Designing a minibinder against a putative DNA-invertase

The target, the putative DNA-invertase from lambdoid prophage Rac, from Georgenia, presents a largely helical surface where leucines and a methionine lie among charged and polar groups. A binder must fit the nonpolar side chains while compensating any polar group that it takes away from water.

Target sequence: MTRLGYVRVDRLGDDDSDQHEALRRAGVRRANIFTDTASSTTTASSRPGWRLLLEELRPGDTVVVSRLSTLGGDPTDVALTLGALELMGASVRAVHEGLDTGERPGPTLEALAVMLAPSPPTLKPSAA

Starting binder, 91 residues: SLSEEEKKELLEQLKRDKEAYKEAVRRGASKEEIDEAFENLLDSFIEYVIHQLESPQEKSSFVRIIEQLLIIKGIENIEGPKERLREIEEQ

All structures and binding outcomes here are computed predictions, not laboratory measurements. Mutations are always in the binder, and each mutant is compared with the baseline, the best design so far.

1. Would dropping Q52->W/E54->K from consideration mean missing a better binder? Prediction: No, computed binding declines. In the baseline, binder Q52 on helix 2 rests against target L116, while E54 in the following loop touches target P118 and forms a salt bridge with target K124. The mutant cannot be placed reliably. Charge reversal or the bulk of tryptophan could be responsible.

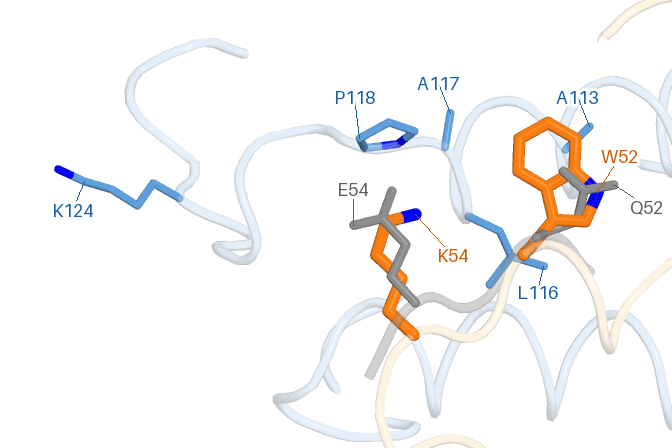
Q52->W/E54->K near target L116, P118 and K124, with old side chains gray, new ones orange and target residues blue. Throughout, dashed lines are the polar contacts of just the one model drawn; the text goes by what most predictions agree on, which may be fewer bonds.

2. Does F45->I/Q68->L make the association less stable? Prediction: Yes, the modelled association is far less stable. Binder F45 on helix 2 covers target G83 and L87, and Q68 on helix 3 meets target S45. No dependable arrangement emerges for the mutant. An aromatic ring may fill the space over glycine better than isoleucine does, but the two mutations are not separated here.

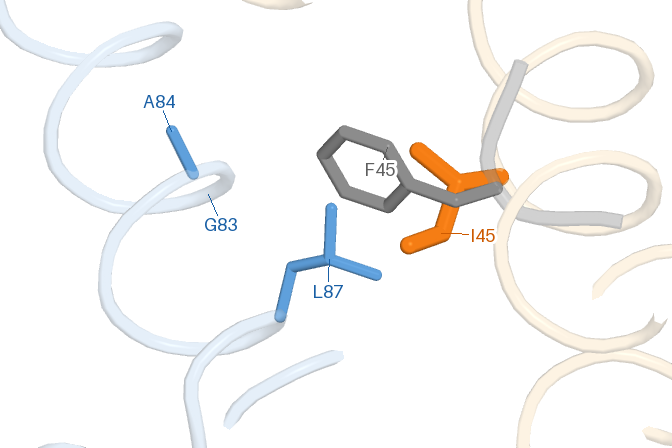
F45->I laid onto the baseline pose, beside target G83, A84 and L87.

3. Does I65->V weaken or strengthen the association? Prediction: It is expected to weaken it greatly. Binder I65 on helix 3 sits against target L80, and with valine the binder's placement becomes uncertain. Valine is just one methylene smaller, which suggests that this nonpolar contact depends on the full reach of isoleucine.

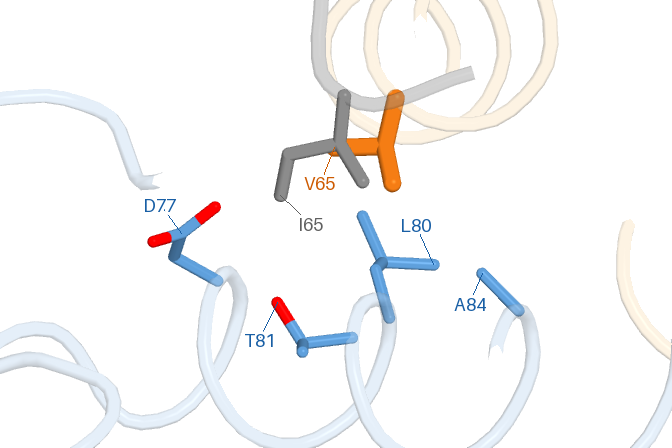
I65->V with target D77, L80, T81 and A84.

4. With I66->M/L69->I, would the binder hold the target more firmly? Prediction: No, its predicted hold is far less firm. On binder helix 3, I66 only grazes target L87, whereas L69 nestles among target L54, A84 and M88. Both replacements remain nonpolar, so shape may be the difficulty, but there is no trustworthy pose to show how.

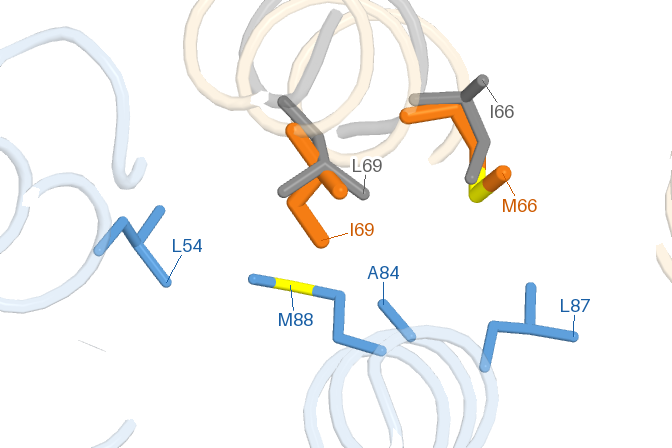
I66->M/L69->I among target L54, A84, L87 and M88.

5. Does Y21->W/E58->Q give the target a stronger partner? Prediction: Yes, a stronger partner in the model, and it becomes the baseline. Binder Y21 on helix 1 hardly reaches target P59, but the larger W21 lies against target P59, M88 and G89. On helix 3, Q58 keeps the packing and hydrogen bond that glutamate makes with target T76. The broader ring plausibly helps, though removing a negative charge may also contribute.

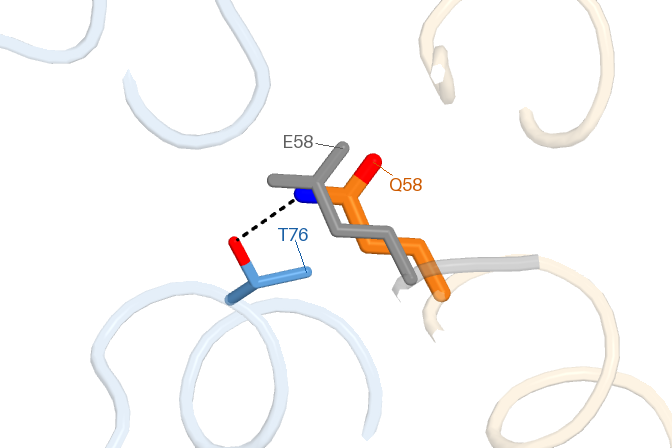
E58->Q beside target T76.

6. Is S61->L/I71->K an improvement or a regression? Prediction: A large improvement in computed binding, and both mutations carry forward. On binder helix 3, S61 scarcely meets target D77 and L80, whereas L61 packs against both and against target T43. Binder position 71 has no lasting contact before or after. Leucine probably fills a gap left by serine, although its effect is not isolated, and the gain comes despite binder I75 losing its packing against target M88.

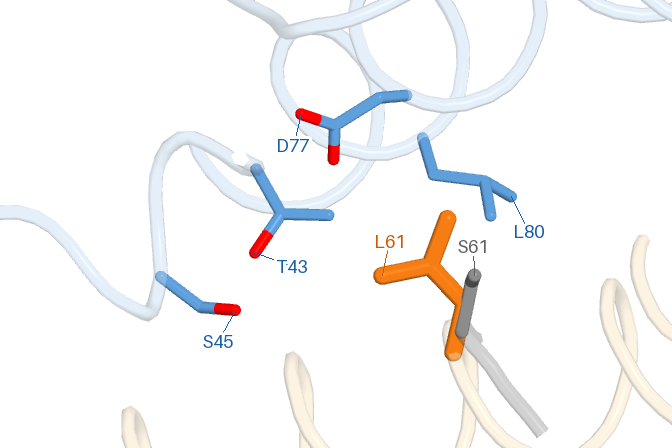
S61->L with target T43, S45, D77 and L80.

7. Would discarding L61->K/Q68->L mean missing a better binder? Prediction: No, predicted binding falls sharply. Binder K61 forms salt bridges with target D74 and D77 but gives up leucine's packing against target T43 and L80. Binder L68 touches target A44, losing glutamine's contact and hydrogen bond with target S45. The new charge pairs apparently cannot repay these losses.

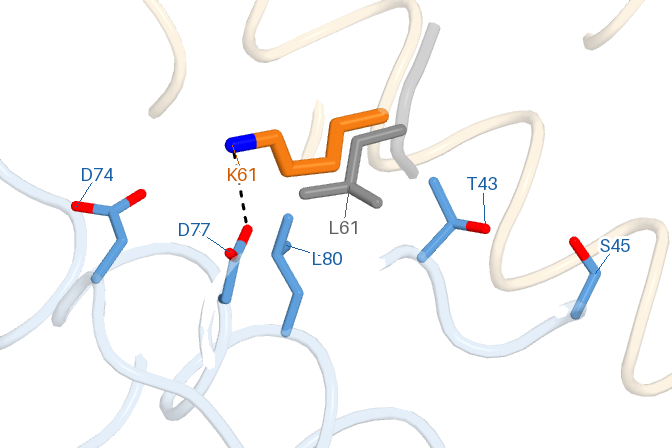
L61->K near target T43, D74, D77 and L80.

8. Does L61->M/R64->L destabilize the association? Prediction: Yes, it is modelled as far less stable. Binder M61 still meets target D77 and L80 but trades target T43 for T76. Binder position 64, also on helix 3, is marginal as either residue. These modest shifts do not readily explain so large a decline.

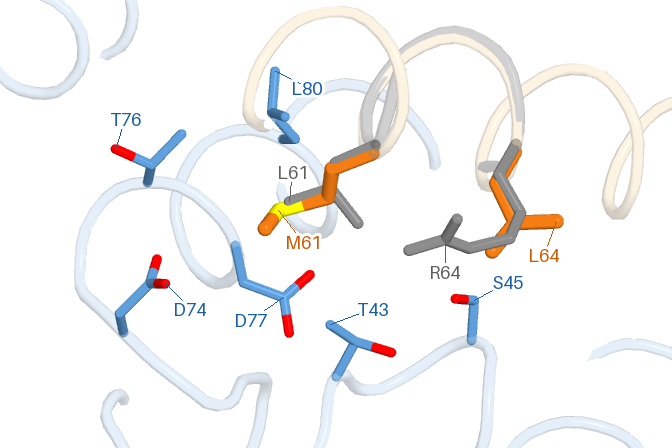
L61->M/R64->L with target T43, S45, T76, D77 and L80.

9. Does L42->Y/L53->V strengthen or weaken the association? Prediction: It weakens the computed association severely. Binder L42 on helix 2 contacts target L87, and loop residue L53 contacts target L116. The mutant has no well-defined position on the target. Tyrosine may crowd the first contact, or valine may fall short of the second.

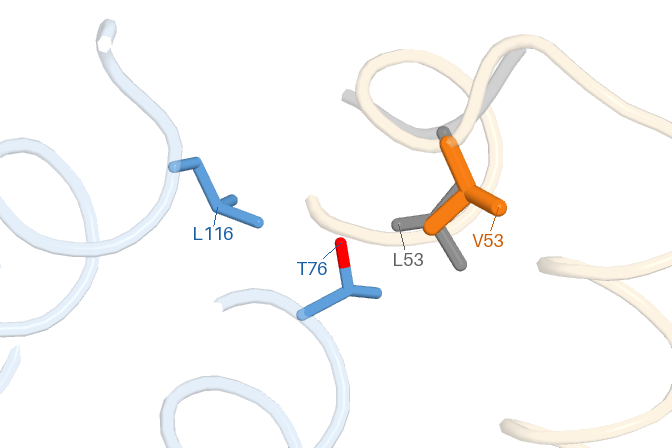
L53->V with target T76 and L116.

10. Would Q52->L let the binder hold on more firmly? Prediction: Yes, a firmer hold is expected, and this mutant becomes the baseline. Binder Q52 packs only against target L116, while L52 also engages target L112 and A113. These helical residues form a nonpolar patch, which likely suits a hydrocarbon side chain better than an amide that needs hydrogen-bond partners. Size may matter too, given the decline with tryptophan in mutant 1, though that includes a second mutation.

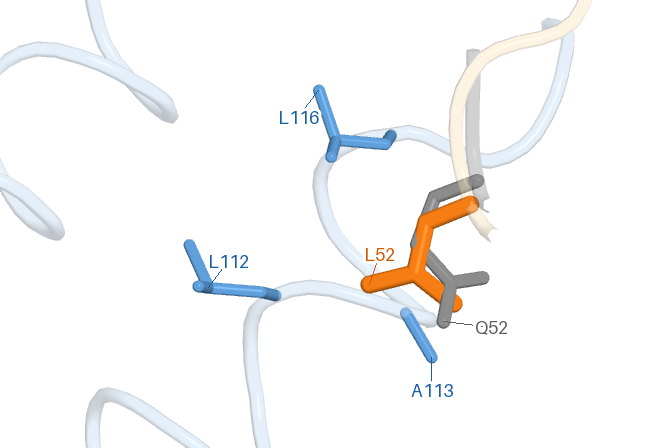
Q52->L beside target L112, A113 and L116.

11. Is I65->V/I88->V a stronger partner for the target? Prediction: No, it is predicted to be weaker. Binder V65 retains the contact with target L80, and position 88 on binder helix 4 makes no consistent contact either way. Elsewhere, binder F45 loses touch with target L109. Together with mutant 3, this points to the shorter side chain at 65 as the likely cost.

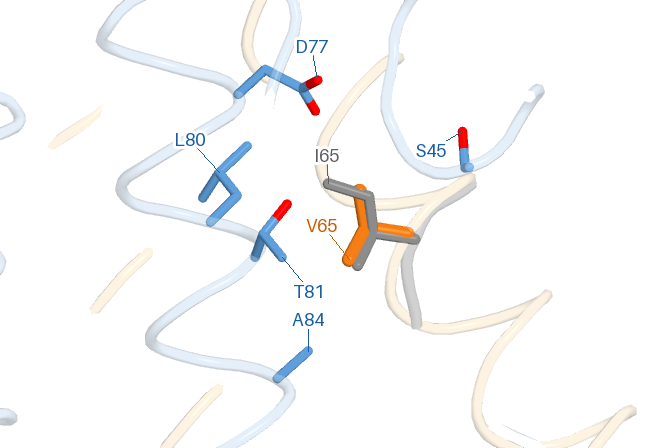
I65->V near target S45, D77, L80, T81 and A84.

12. Does R64->P/Q68->L represent an improvement or a regression? Prediction: A large regression in modelled binding. Binder R64 has no persistent target contact, while Q68 hydrogen-bonds to the backbone of target S45. The mutant's placement is unreliable. Proline lacks a backbone amide hydrogen and may disrupt helix 3, and leucine cannot supply glutamine's hydrogen bond.

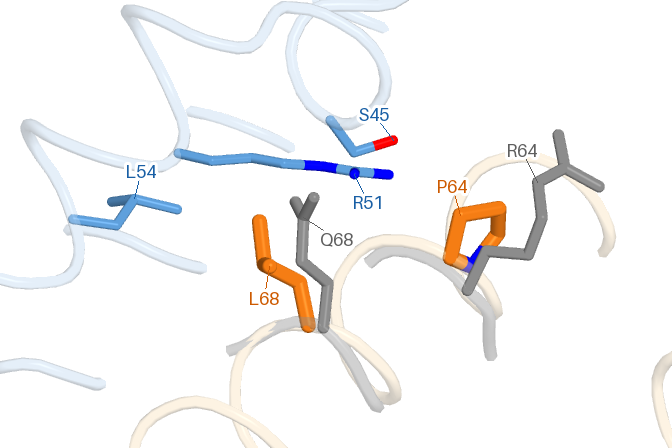
R64->P/Q68->L with target S45, R51 and L54.

13. Would setting aside F45->N/Y48->K mean overlooking a better binder? Prediction: No, expected binding drops steeply. On binder helix 2, F45 spans target G83, L87 and L109, and Y48 hydrogen-bonds to the backbone of target L109. No convincing complex is obtained for the mutant. Replacing both rings with polar side chains probably strips nonpolar cover from this surface and may sacrifice the hydrogen bond.

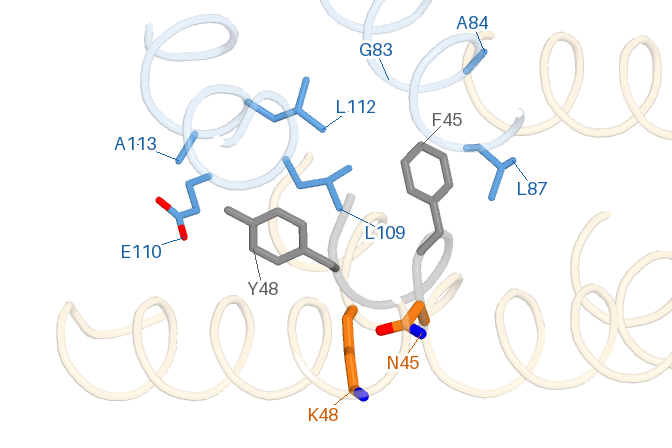
F45->N/Y48->K laid onto the baseline pose, near target G83, L87, L109 and A113.

14. Does L69->I make the complex less stable? Prediction: No, computed stability is about the same, and the baseline keeps leucine. Binder I69 retains target A84 and M88 but loses target L54, so that one contact appears dispensable. This casts suspicion on I66->M or the combination in mutant 4, although the baseline has changed since then.

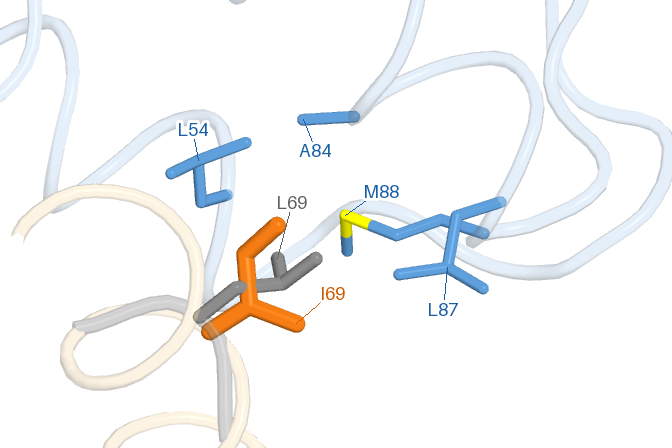
L69->I among target L54, A84, L87 and M88.

15. Does I66->W/K73->M weaken or strengthen binding? Prediction: It greatly weakens predicted binding. Binder K73 on helix 3 hydrogen-bonds to the backbone of target L54, E55 and L57 and leans on target M88, despite the like charge of target R58 nearby. Methionine cannot replace those bonds, and tryptophan may be too bulky where binder I66 just brushes target L87. Without a reliable mutant pose, both explanations remain open.

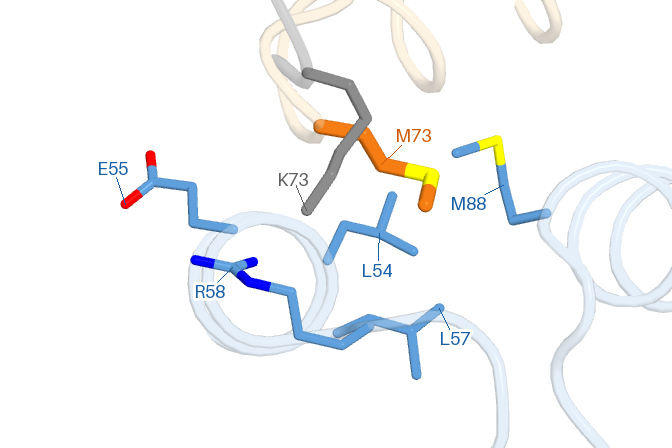
K73->M laid onto the baseline pose, with target L54, E55, L57, R58 and M88.

16. With Q68->L alone, would the binder grip more firmly? Prediction: No, the modelled grip is less firm. Binder L68 touches target S45 and R51 but cannot make glutamine's hydrogen bond to the target S45 backbone. Binder F45 also loses target L109, and binder L69 loses target A84. The hydrogen bond may therefore help seat the wider interface, and its absence may contribute to the outcomes of mutants 7 and 12.

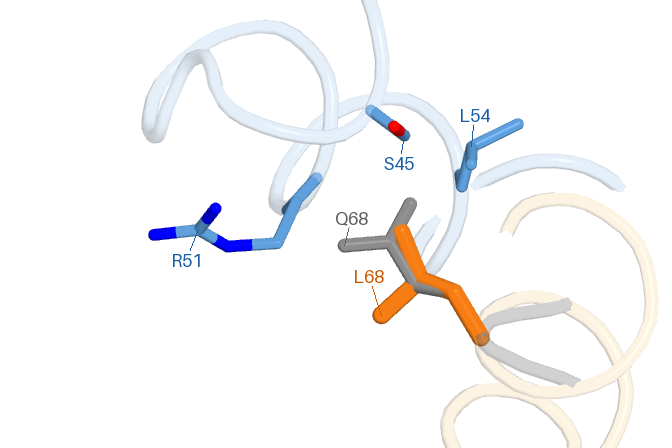
Q68->L beside target S45, R51 and L54.

17. Does L61->I/K73->P offer the target a stronger partner? Prediction: No, a far weaker one is predicted, with no clear binding arrangement. Proline removes the amine through which binder K73 bonds to the target backbone and may distort helix 3. Isoleucine branches closer to the backbone than binder L61 and might also fit target T43, D77 and L80 less well.

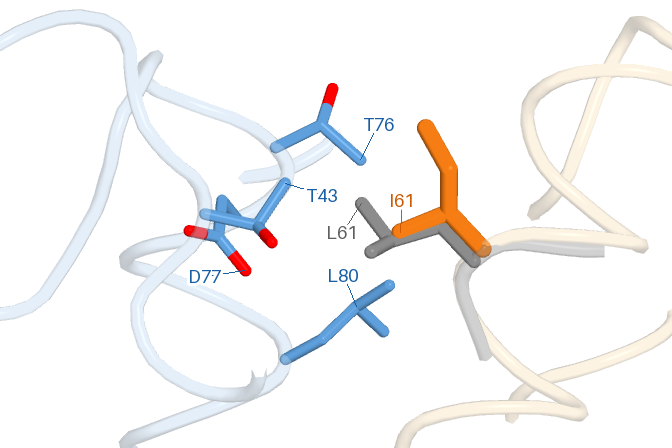
L61->I laid onto the baseline pose, with target T43, T76, D77 and L80.

18. Is I75->V an improvement or a regression? Prediction: Neither; computed binding is on par, and the baseline stays. Binder loop residue I75 only skims target M88, and V75 has no sustained contact, so there seems to be little to lose.

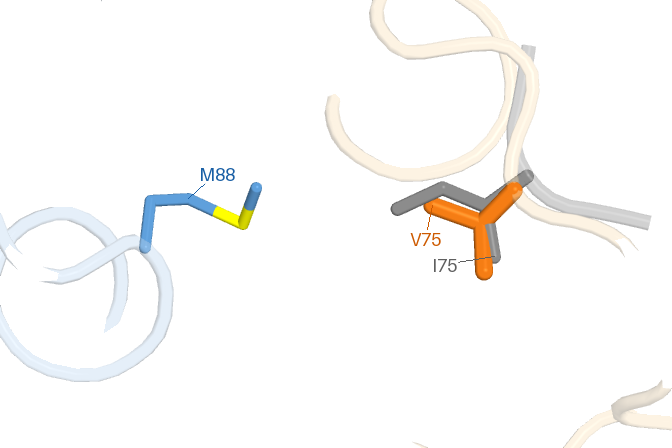
I75->V near target M88.

The best design overall is mutant 10, which carries Y21->W/Q52->L/E58->Q/S61->L/I71->K. It is predicted to bind far better than the starting binder, and its interface is modelled with confidence.

Final sequence: SLSEEEKKELLEQLKRDKEAWKEAVRRGASKEEIDEAFENLLDSFIEYVIHLLESPQQKSLFVRIIEQLLKIKGIENIEGPKERLREIEEQ

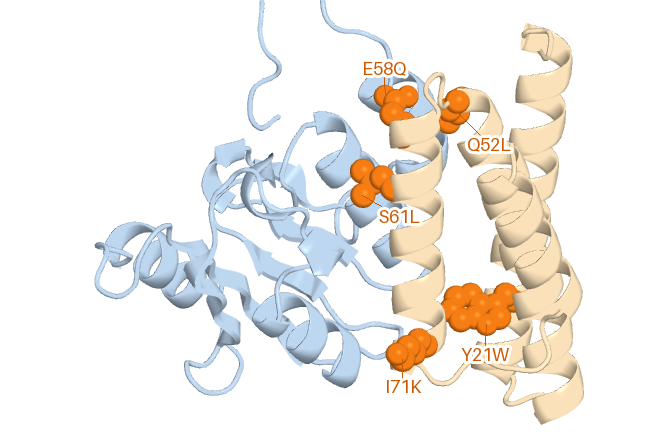
The whole final complex, with the target pale blue, the binder pale orange and side chains that differ from the start as orange spheres.

The predictions favor broad, closely fitted nonpolar coverage of this target. Binder L61, F62 and I65 gather around target L80, while binder F38, L41, L42 and F45 surround target L87. Leucine at binder 52 suits target L112, A113 and L116, and binder 69 accepts leucine or isoleucine against target A84 and M88. Tryptophan at binder 21 and leucine at 61 both add packing in favored mutants, though each arrives with another mutation.

The favored design also keeps specific polar partners. Binder Q68 and K73 bond to the target backbone, as does Y48, while Q58 bonds to target T76. Binder K15 and K18 pair with target E110 and E86, although neither lysine is varied.

The predictions argue most directly against shortening binder I65 or replacing binder Q68 with leucine. With less certainty, because the evidence comes from paired mutations, they also disfavor proline in binder helix 3, removing the aromatic rings at binder 45 and 48, replacing binder K73, and trading the packing of binder L61 for salt bridges.